The target, a GGDEF domain-containing protein from an unclassified member of candidate division Zixibacteria: MDNLVNGRKKCGSFAGLINYELKRAERYRIFLSLVVLNVGPILELGGNGLLSKEPEKEKFLGDLRETLKGTIRDVDLLSGHTGFKIGLLLPETPRQGAEAAARRISELVYGFCSDYFKKPADYLVPVEISSFPDASGARSIASYIEDFETIN

The starting design, a minibinder of 66 residues: SETEEEREERFQRLKEEFLKEIEGMSADEARKKFREVTVEFAGQFTEEHWIEMYKALLKAVEEKEQ

The predicted pose of the binder on its target:
């Protein structure tokens, strides 16, 4: 769940926020980008046994999200406690800016993991970047809505 | 658009180029290059592809840190 200010609530989920921001971007012809970090491989292949149970995985993901939240703009939207994918929605950001943000965030995740596990990290964090308008034929922002859907 | 076979060939070329490029790098430099590549080619390959390249990185890094 994202932070709600002034009672402004577009949707109770990150999927709803994607849909809302995408419709705004399409209507007003504004840039929008989405960066998706897949931390599944860290949870399955890394962690030196420290992430063997679900509460430990949830704590790791929560701590990682808090670290990332401290490094992004106030207008950026970070996915909450959903699965093994971390979404970063970047308003008014074209693909080139999203690529720069993804590089910075990837380095922060690497440093976070090294500190968290107290060793140099050989960690795999696959990254996906999708932008509006779509210039590359890559997977569209809309196609990621299902990845973050929590209908309950 | 690109077939599965064409994507596999493109991935294998990227992997070969990556491993060649990191031969002269320190372990830390190779790790950083790997992260740069995952962003540069974001969304273009499957998780299985990235795991394959990651395993090749670990082998190369192990040899550098002997």
């Amino acid at each position: 769940m994202d932070n709600l200010v002034n009672g402004r609530k577009k949707c109770g989920s990150f999927a709803g926020l994607i849909n809302y921001e995408l419709k705004r971007a399409e209507r007003y012809r504004i840039f929008l980008s989405l960066v998706v970090l897949n931390v599944g491989p860290i949870l399955e292949l890394g962690g030196n046994g420290l992430l063997s149970k679900e509460p430990e995985k949830e704590k790791f993901l929560g701590d990682l999200r808090e670290t990332l939240k401290g490094t992004i703009r106030d207008v950026d939207l970070l996915s909450g406690h959903t699965g093994f994918k971390i979404g970063l929605l970047l308003p008014e950001t074209p693909r080139q800016g999203a690529e720069a943000a993804a590089r910075r965030i990837s380095e922060l995740v690497y440093g976070f993991c090294s500190d968290y596990f107290k060793k140099p990290a050989d960690y795999l964090v696959p990254v996906e970047i999708s932008s509006f308008p779509d210039a590359s034929g890559a997977r569209s922002i809309a196609s990621y809505i299902e990845d973050f859907e929590t209908i309950n | 658009s690109e077939t599965e076979e064409e994507r596999e060939e493109r991935f294998q070329r990227l992997k070969e180029e990556f491993l060649k490029e990191i031969e002269g790098m320190s372990a830390d430099e190779a790790r950083k290059k790997f992260r740069e590549v995952t962003v540069e080619f974001a969304g273009q390959f499957t998780e299985e592809h990235w795991i394959e390249m990651y395993k090749a990185l670990l082998k190369a890094v192990e040899e550098k840190e002997q």

The site centred on a target helix bearing Ala102, Arg103, Glu107 and Tyr110, and on a mostly hydrophobic loop that ran from Asp122 into a strand at Val127 to Ile129. The binder's second helix lay against both the helix and the loop, its third helix followed the loop, and the turn between them met the strand.

All structures and all gains or losses in binding were computed, and none was checked by experiment. Each round made replacements in the best design so far, called the incumbent.

## Round 1: S26T+T38V

Binder Ser26, in a loop, had no lasting contact with the target, while Thr38 in the second helix grazed target Val125 and Val127. The predicted effect was positive, and both replacements entered the incumbent.

Val38 rested against target Pro126, and Thr26 stayed out of contact. Trading a hydroxyl for a methyl group probably suited this nonpolar patch, though the replacement was not tested alone.

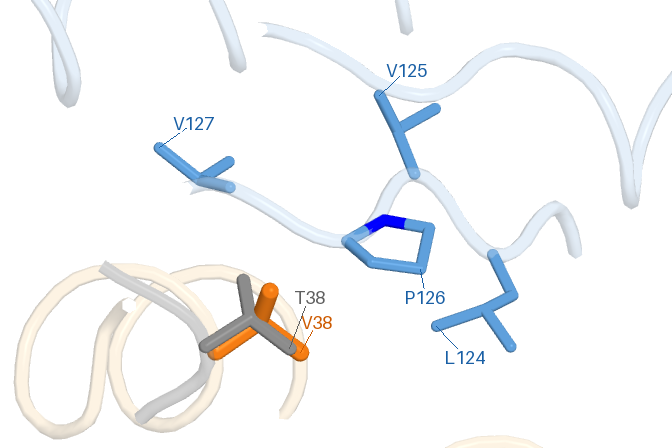
T38V, with the old side chain in gray, the new one in orange and target Leu124 to Val127 in blue. Dashes in these pictures mark polar contacts in a single prediction; a bond that most other predictions lack is treated as absent in the text.

## Round 2: K32I+Y54M

Binder Lys32 had paired with target Glu107 at the start but had no steady partner in the incumbent. Tyr54, in the third helix, touched target Leu45, Asp122, Tyr123 and Leu124 and hydrogen-bonded to the Asp122 backbone. The pair was expected to hurt and was dropped.

Ile32 made no stable contact. Met54 still met the loop but lost Leu45 and the hydrogen bond, so a flexible chain may have been a poor substitute for a ring.

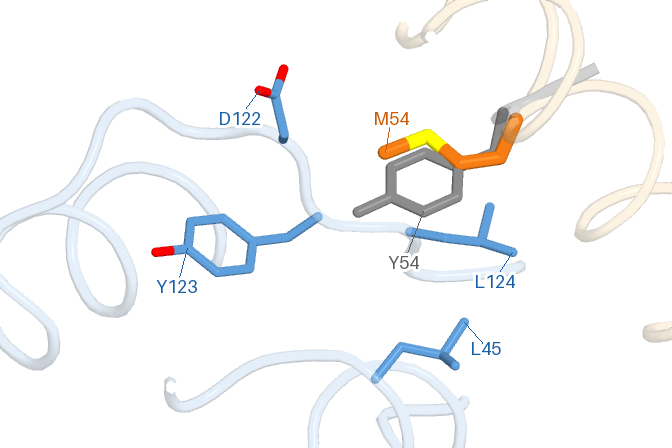
Y54M beside target Leu45, Asp122, Tyr123 and Leu124.

## Round 3: V38T+Y54F

This round reverted binder Val38, which lay on target Pro126, and removed the hydroxyl through which Tyr54 bonded to target Asp122. The predicted effect was about neutral, and the incumbent stayed.

Thr38 only brushed the target. Phe54 kept the loop contacts without the hydrogen bond or Leu45, and binder Arg31 and Ile51 lost some packing. These losses do not explain the unchanged result, which cautions against treating either Val38 or the hydrogen bond as essential.

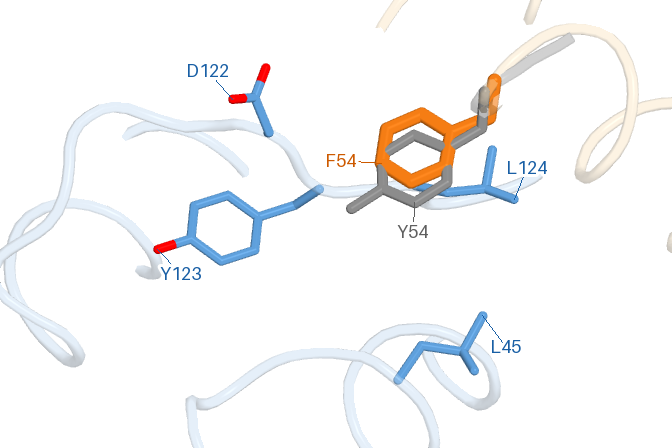
Y54F with target Leu45 and Asp122 to Leu124.

## Round 4: R35W+L58Q

Arg35, in the binder's second helix, formed a salt bridge with target Glu107 and leaned on Tyr110. Leu58, in the third, touched target Asp122. The predicted effect was strongly negative, and neither replacement was kept.

The binder could not be placed reliably, so its new contacts were unknown. Exchanging a charged partner of Glu107 for a bulky ring was one plausible cause.

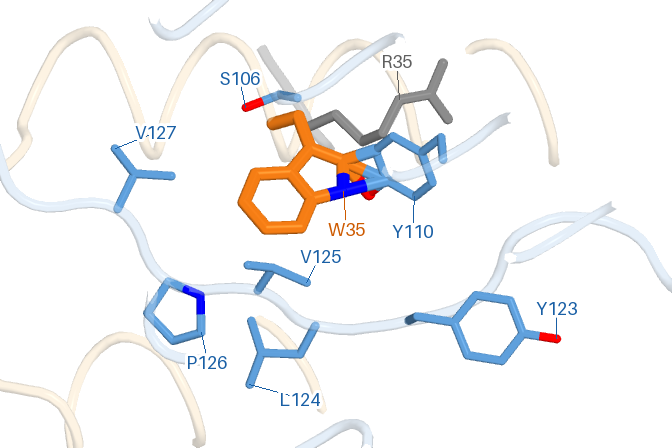
R35W near target Ser106, Tyr110 and Tyr123 to Val127.

## Round 5: V38S+A60F

Binder Val38 sat against target Pro126, whereas Ala60 in the third helix had no regular contact. Together the replacements were expected to hurt badly, leaving the incumbent in place.

No trustworthy arrangement of the complex emerged. Serine may have been too small and polar for the patch, or phenylalanine may have disturbed the binder's own helical packing.

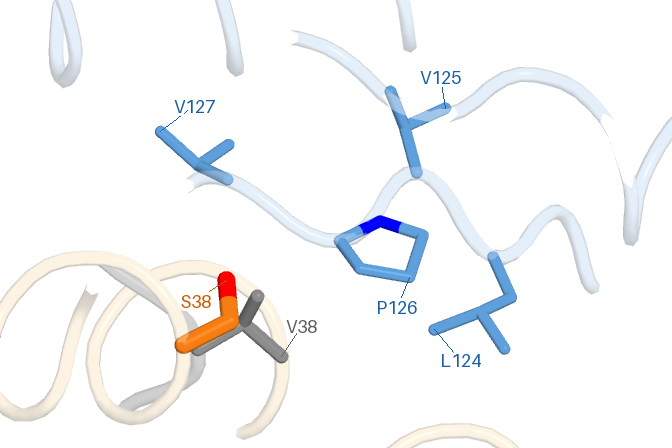
V38S alongside target Leu124, Val125, Pro126 and Val127.

## Round 6: R35S+Y54S

Serine replaced both binder Arg35, the partner of target Glu107 and Tyr110, and Tyr54, which covered target Leu45 and Asp122 to Leu124. A large negative effect was predicted, and the variant was discarded.

Again the binding position was too uncertain to read. Shortening two long side chains presumably removed support from the target's helix and loop at once.

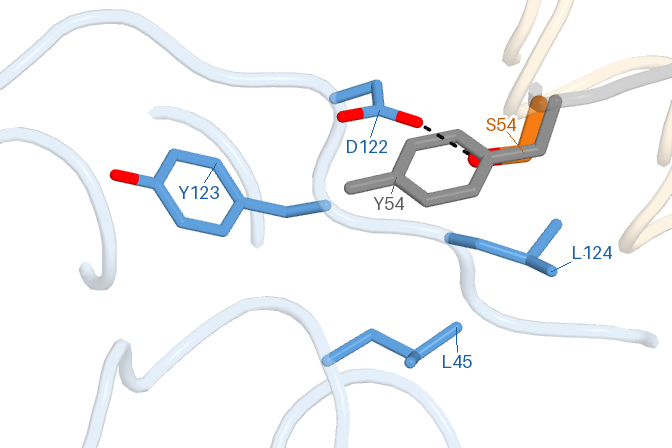
Y54S with target Leu45, Asp122, Tyr123 and Leu124.

## Round 7: A42V+I51V

Ala42, in the binder's turn, nestled against target Val127, Glu128 and Ile129. Ile51, in the third helix, touched target Leu45 and Leu124. The replacements were expected to hurt greatly and were not retained.

The binder shifted, with Val42 meeting target Ala102, Arg103 and Val127, and Val51 scarcely reaching Leu124. Some new contacts appeared, but binder Arg35 lost its salt bridge and Gly43 its backbone hydrogen bond to target Val127. Branched valine was probably too wide for alanine's space.

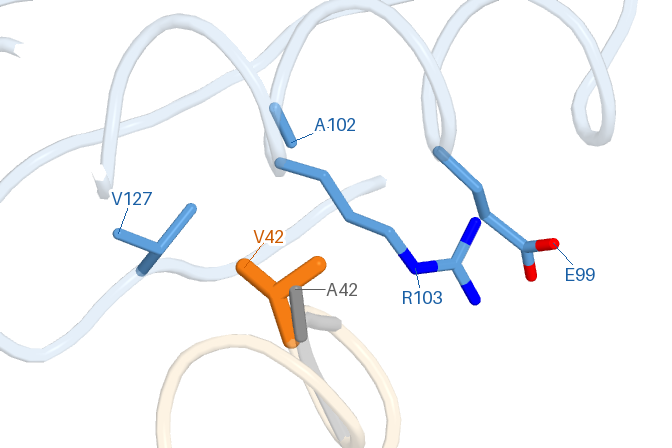
A42V, with the old binder laid onto the new pose, near target Glu99, Ala102, Arg103 and Val127.

## Round 8: E47L+Y54H

In the binder's third helix, Glu47 hydrogen-bonded to target Asn38, while Tyr54 spanned target Leu45 and the loop. This pair was expected to help, and it became the incumbent.

Leu47 lightly touched target Pro41, Leu124 and Pro126. His54 kept the hydrogen bond to the Asp122 backbone and the packing against Tyr123 and Leu124. Binder Val38 gained target Val127, although positions 51 and 54 both left Leu45. A smaller ring still able to donate a hydrogen bond may have let the binder settle better along the loop.

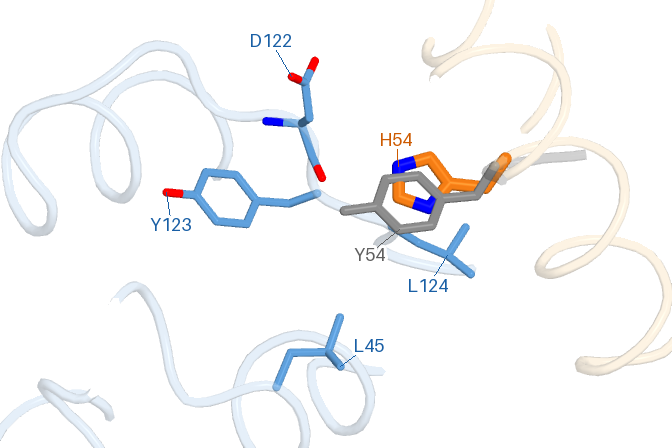
Y54H next to target Leu45 and Asp122 to Leu124.

## Round 9: V37L+I51K

Binder Val37, in the second helix, had no steady target partner, and Ile51 now only skimmed target Leu124. The predicted effect was positive, so both replacements were carried forward.

Leu37 remained off the interface. Lys51 formed a salt bridge with target Glu44 and lay against Leu124. Lysine can serve both roles, having a hydrocarbon stem and a charged tip. That was the likelier source of the gain, although Leu37 could have acted within the binder.

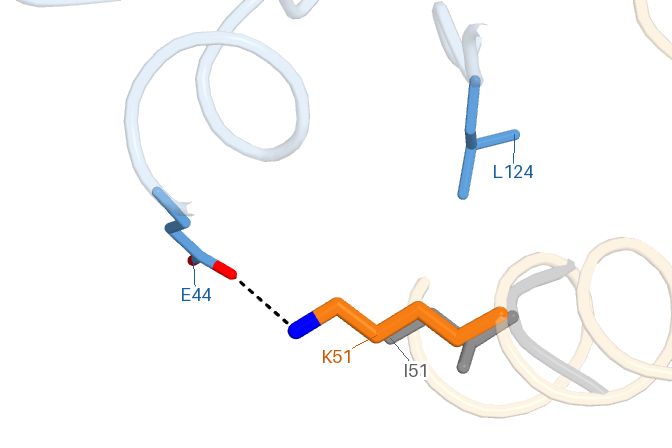
I51K with target Glu44 and Leu124.

## Round 10: W50M+K51S

Binder Trp50 and Lys51, neighbours in the third helix, both touched target Leu124, and the lysine also paired with Glu44. Replacing them was expected to hurt, and the incumbent stood.

Met50 still contacted Leu124, but Ser51 hardly reached it and made no salt bridge. The lost charge pair offered the simplest explanation, with the smaller surface of methionine possibly adding to the cost.

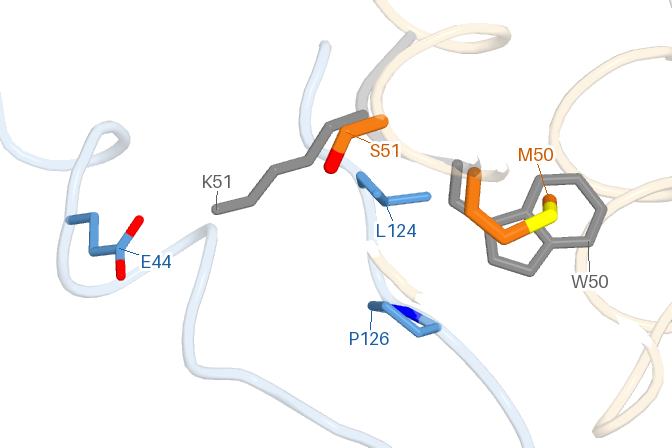
W50M+K51S near target Glu44, Leu124 and Pro126.

## Round 11: F34Y+A42V

Phe34, in the binder's second helix, pressed on target Leu124, and Ala42 fitted against the target strand. The predicted effect was negative by a wide margin, and both replacements were rejected.

Tyr34 made only glancing loop contacts. Val42 touched target Ala102 and Val127 but left Glu128 and Ile129. Binder Trp50 also lost Leu124, and Lys51 its salt bridge. A second large setback with Val42 strengthened the case for crowding at the turn, though tyrosine's added hydroxyl could also have been unwelcome.

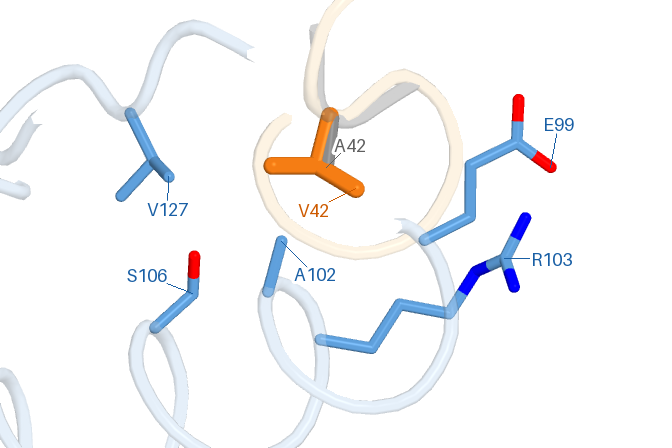
A42V, with the old binder laid onto the new pose, beside target Glu99, Ala102, Arg103, Ser106 and Val127.

## Round 12: R31I+R35L

Two arginines of the binder's second helix were replaced: Arg31, salt-bridged to target Asp122, and Arg35, salt-bridged to target Glu107. The change was expected to hurt and was set aside.

Ile31 found target Tyr110, Pro120 and Ala121, while Leu35 met Tyr110 and Tyr123. The third helix also rearranged its loop contacts. The new hydrophobic packing apparently did not repay the loss of partners for the acidic residues.

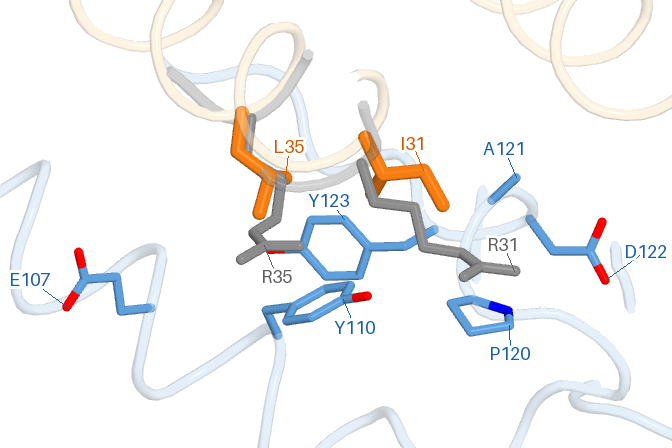
R31I+R35L with target Glu107, Tyr110 and Pro120 to Tyr123.

## Round 13: G43F+H54W

The backbone of binder Gly43 hydrogen-bonded to that of target Val127, and the His54 side chain bonded to the backbone of target Asp122. A strongly negative effect was predicted, so the incumbent was unchanged.

Phe43 reached target Glu128, Ala138, Arg139 and Tyr144, and Trp54 touched Leu45, Asp122 and Leu124, but both hydrogen bonds disappeared. Glycine permits backbone angles that other residues resist, which the turn may have needed, and tryptophan may have been too large to bond as histidine did.

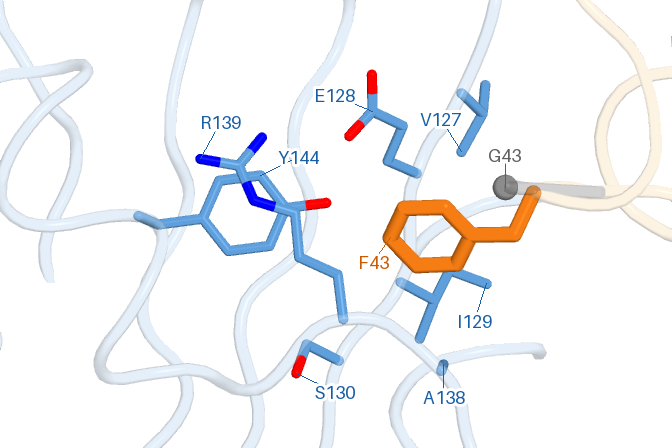
G43F among target Val127 to Ser130, Ala138, Arg139 and Tyr144.

## Round 14: K51I+H54Y

The starting residues returned in place of binder Lys51, paired with target Glu44, and His54, which held the loop. This reversion was expected to hurt and was not adopted.

Ile51 lacked the salt bridge and only brushed target Leu124. Tyr54 kept the hydrogen bond and regained target Leu45, so the visible loss lay at position 51, consistent with a useful role for lysine.

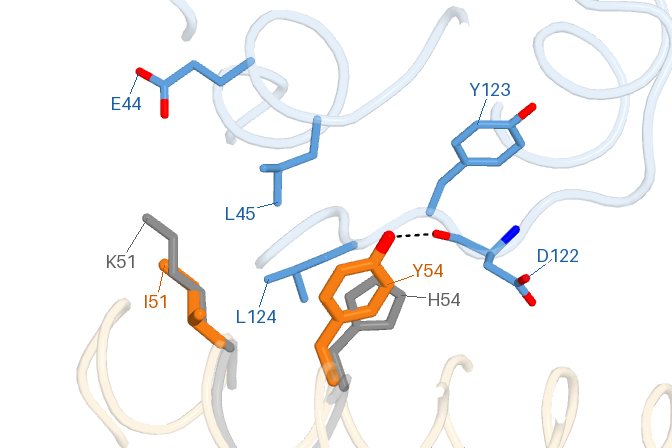
K51I+H54Y beside target Glu44, Leu45 and Asp122 to Leu124.

## Round 15: V38I+H54Y

Binder Val38 contacted target Pro126 and Val127, while His54 lay on target Tyr123 and Leu124. The predicted effect was negative, and the incumbent remained.

Ile38 added target Val125 and Tyr54 again reached Leu45, but binder Gly43 lost its hydrogen bond to Val127. The larger side chains may have propped the turn away from the strand, gaining local contact at a cost elsewhere.

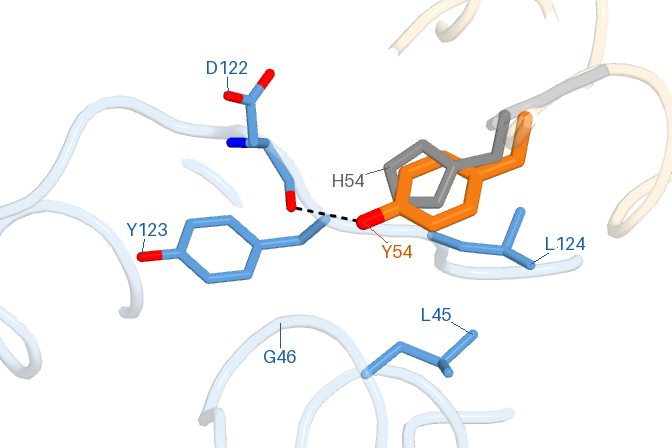
H54Y near target Leu45, Gly46 and Asp122 to Leu124.

## Round 16: V39Y+K51G

Val39, in the binder's second helix, rested on target Ala102 and Arg103, and Lys51 engaged target Glu44 and Leu124. These replacements were expected to hurt severely and were dropped.

Tyr39 touched target Arg103, Ser106 and Glu107, hydrogen-bonding to the last, and binder Glu36 gained a salt bridge with Arg103. Gly51 lost Glu44 and barely met Leu124. That loss, together with glycine's tendency to destabilize helices, may have outweighed the gains, though tyrosine's bulk could also have contributed.

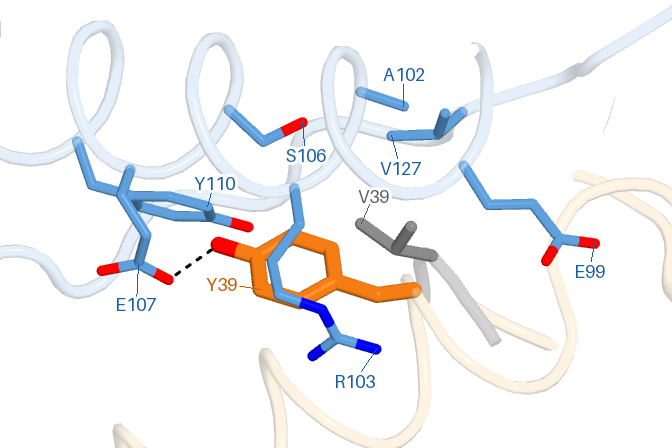
V39Y with target residues including Ala102, Arg103, Ser106 and Glu107.

## Round 17: R35L+V38W

Binder Arg35 held target Glu107 and Tyr110, and Val38 sat on target Pro126 and Val127. The predicted effect was strongly negative, and the incumbent was kept.

The complex had no dependable geometry. Since a variant with Leu35 had still found its place in round 12, the bulk of Trp38 was the likelier reason.

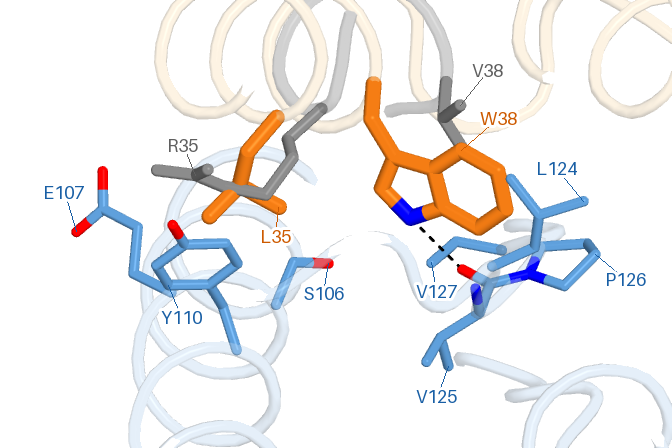
R35L+V38W near target Ser106, Glu107, Tyr110 and Leu124 to Val127.

## The resulting design

The best design was the incumbent from round 9: SETEEEREERFQRLKEEFLKEIEGMTADEARKKFRELVVEFAGQFTLEHWKEMHKALLKAVEEKEQ

It carried S26T+V37L+T38V+E47L+I51K+Y54H. Its interface was modelled with confidence, and it was predicted to bind far better than the starting design.

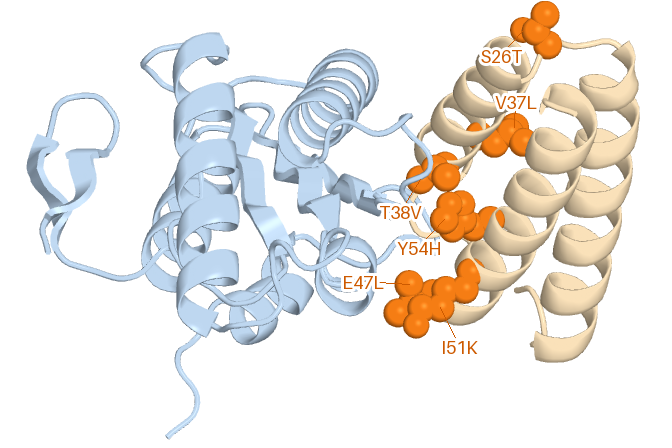
The whole final complex, with the target in pale blue, the binder in pale orange and the side chains that differ from the start as orange spheres.

Because replacements came in pairs, the preferences of single positions remain inferences. The predictions favored a hydrophobic centre, with binder Phe34 and Trp50 on target Leu124, a compact Val38 on target Pro126 and Val127, and Val39 against the target helix. Around it they favored long, positive side chains facing the target's acids: Arg31 for Asp122, Arg35 for Glu107 and Lys51 for Glu44. At binder position 54, the best designs had histidine, a small ring bonded to the loop backbone, with Leu58 nearby on target Asp122. Against the strand, the predictions favored a small Ala42 and a Gly43 bonded to the backbone of target Val127.

They argued against enlarging the turn, placing bulky rings at binder positions 38 or 39, cutting interface side chains down to serine or glycine, and giving up salt bridges or the strand hydrogen bond for extra hydrophobic contact.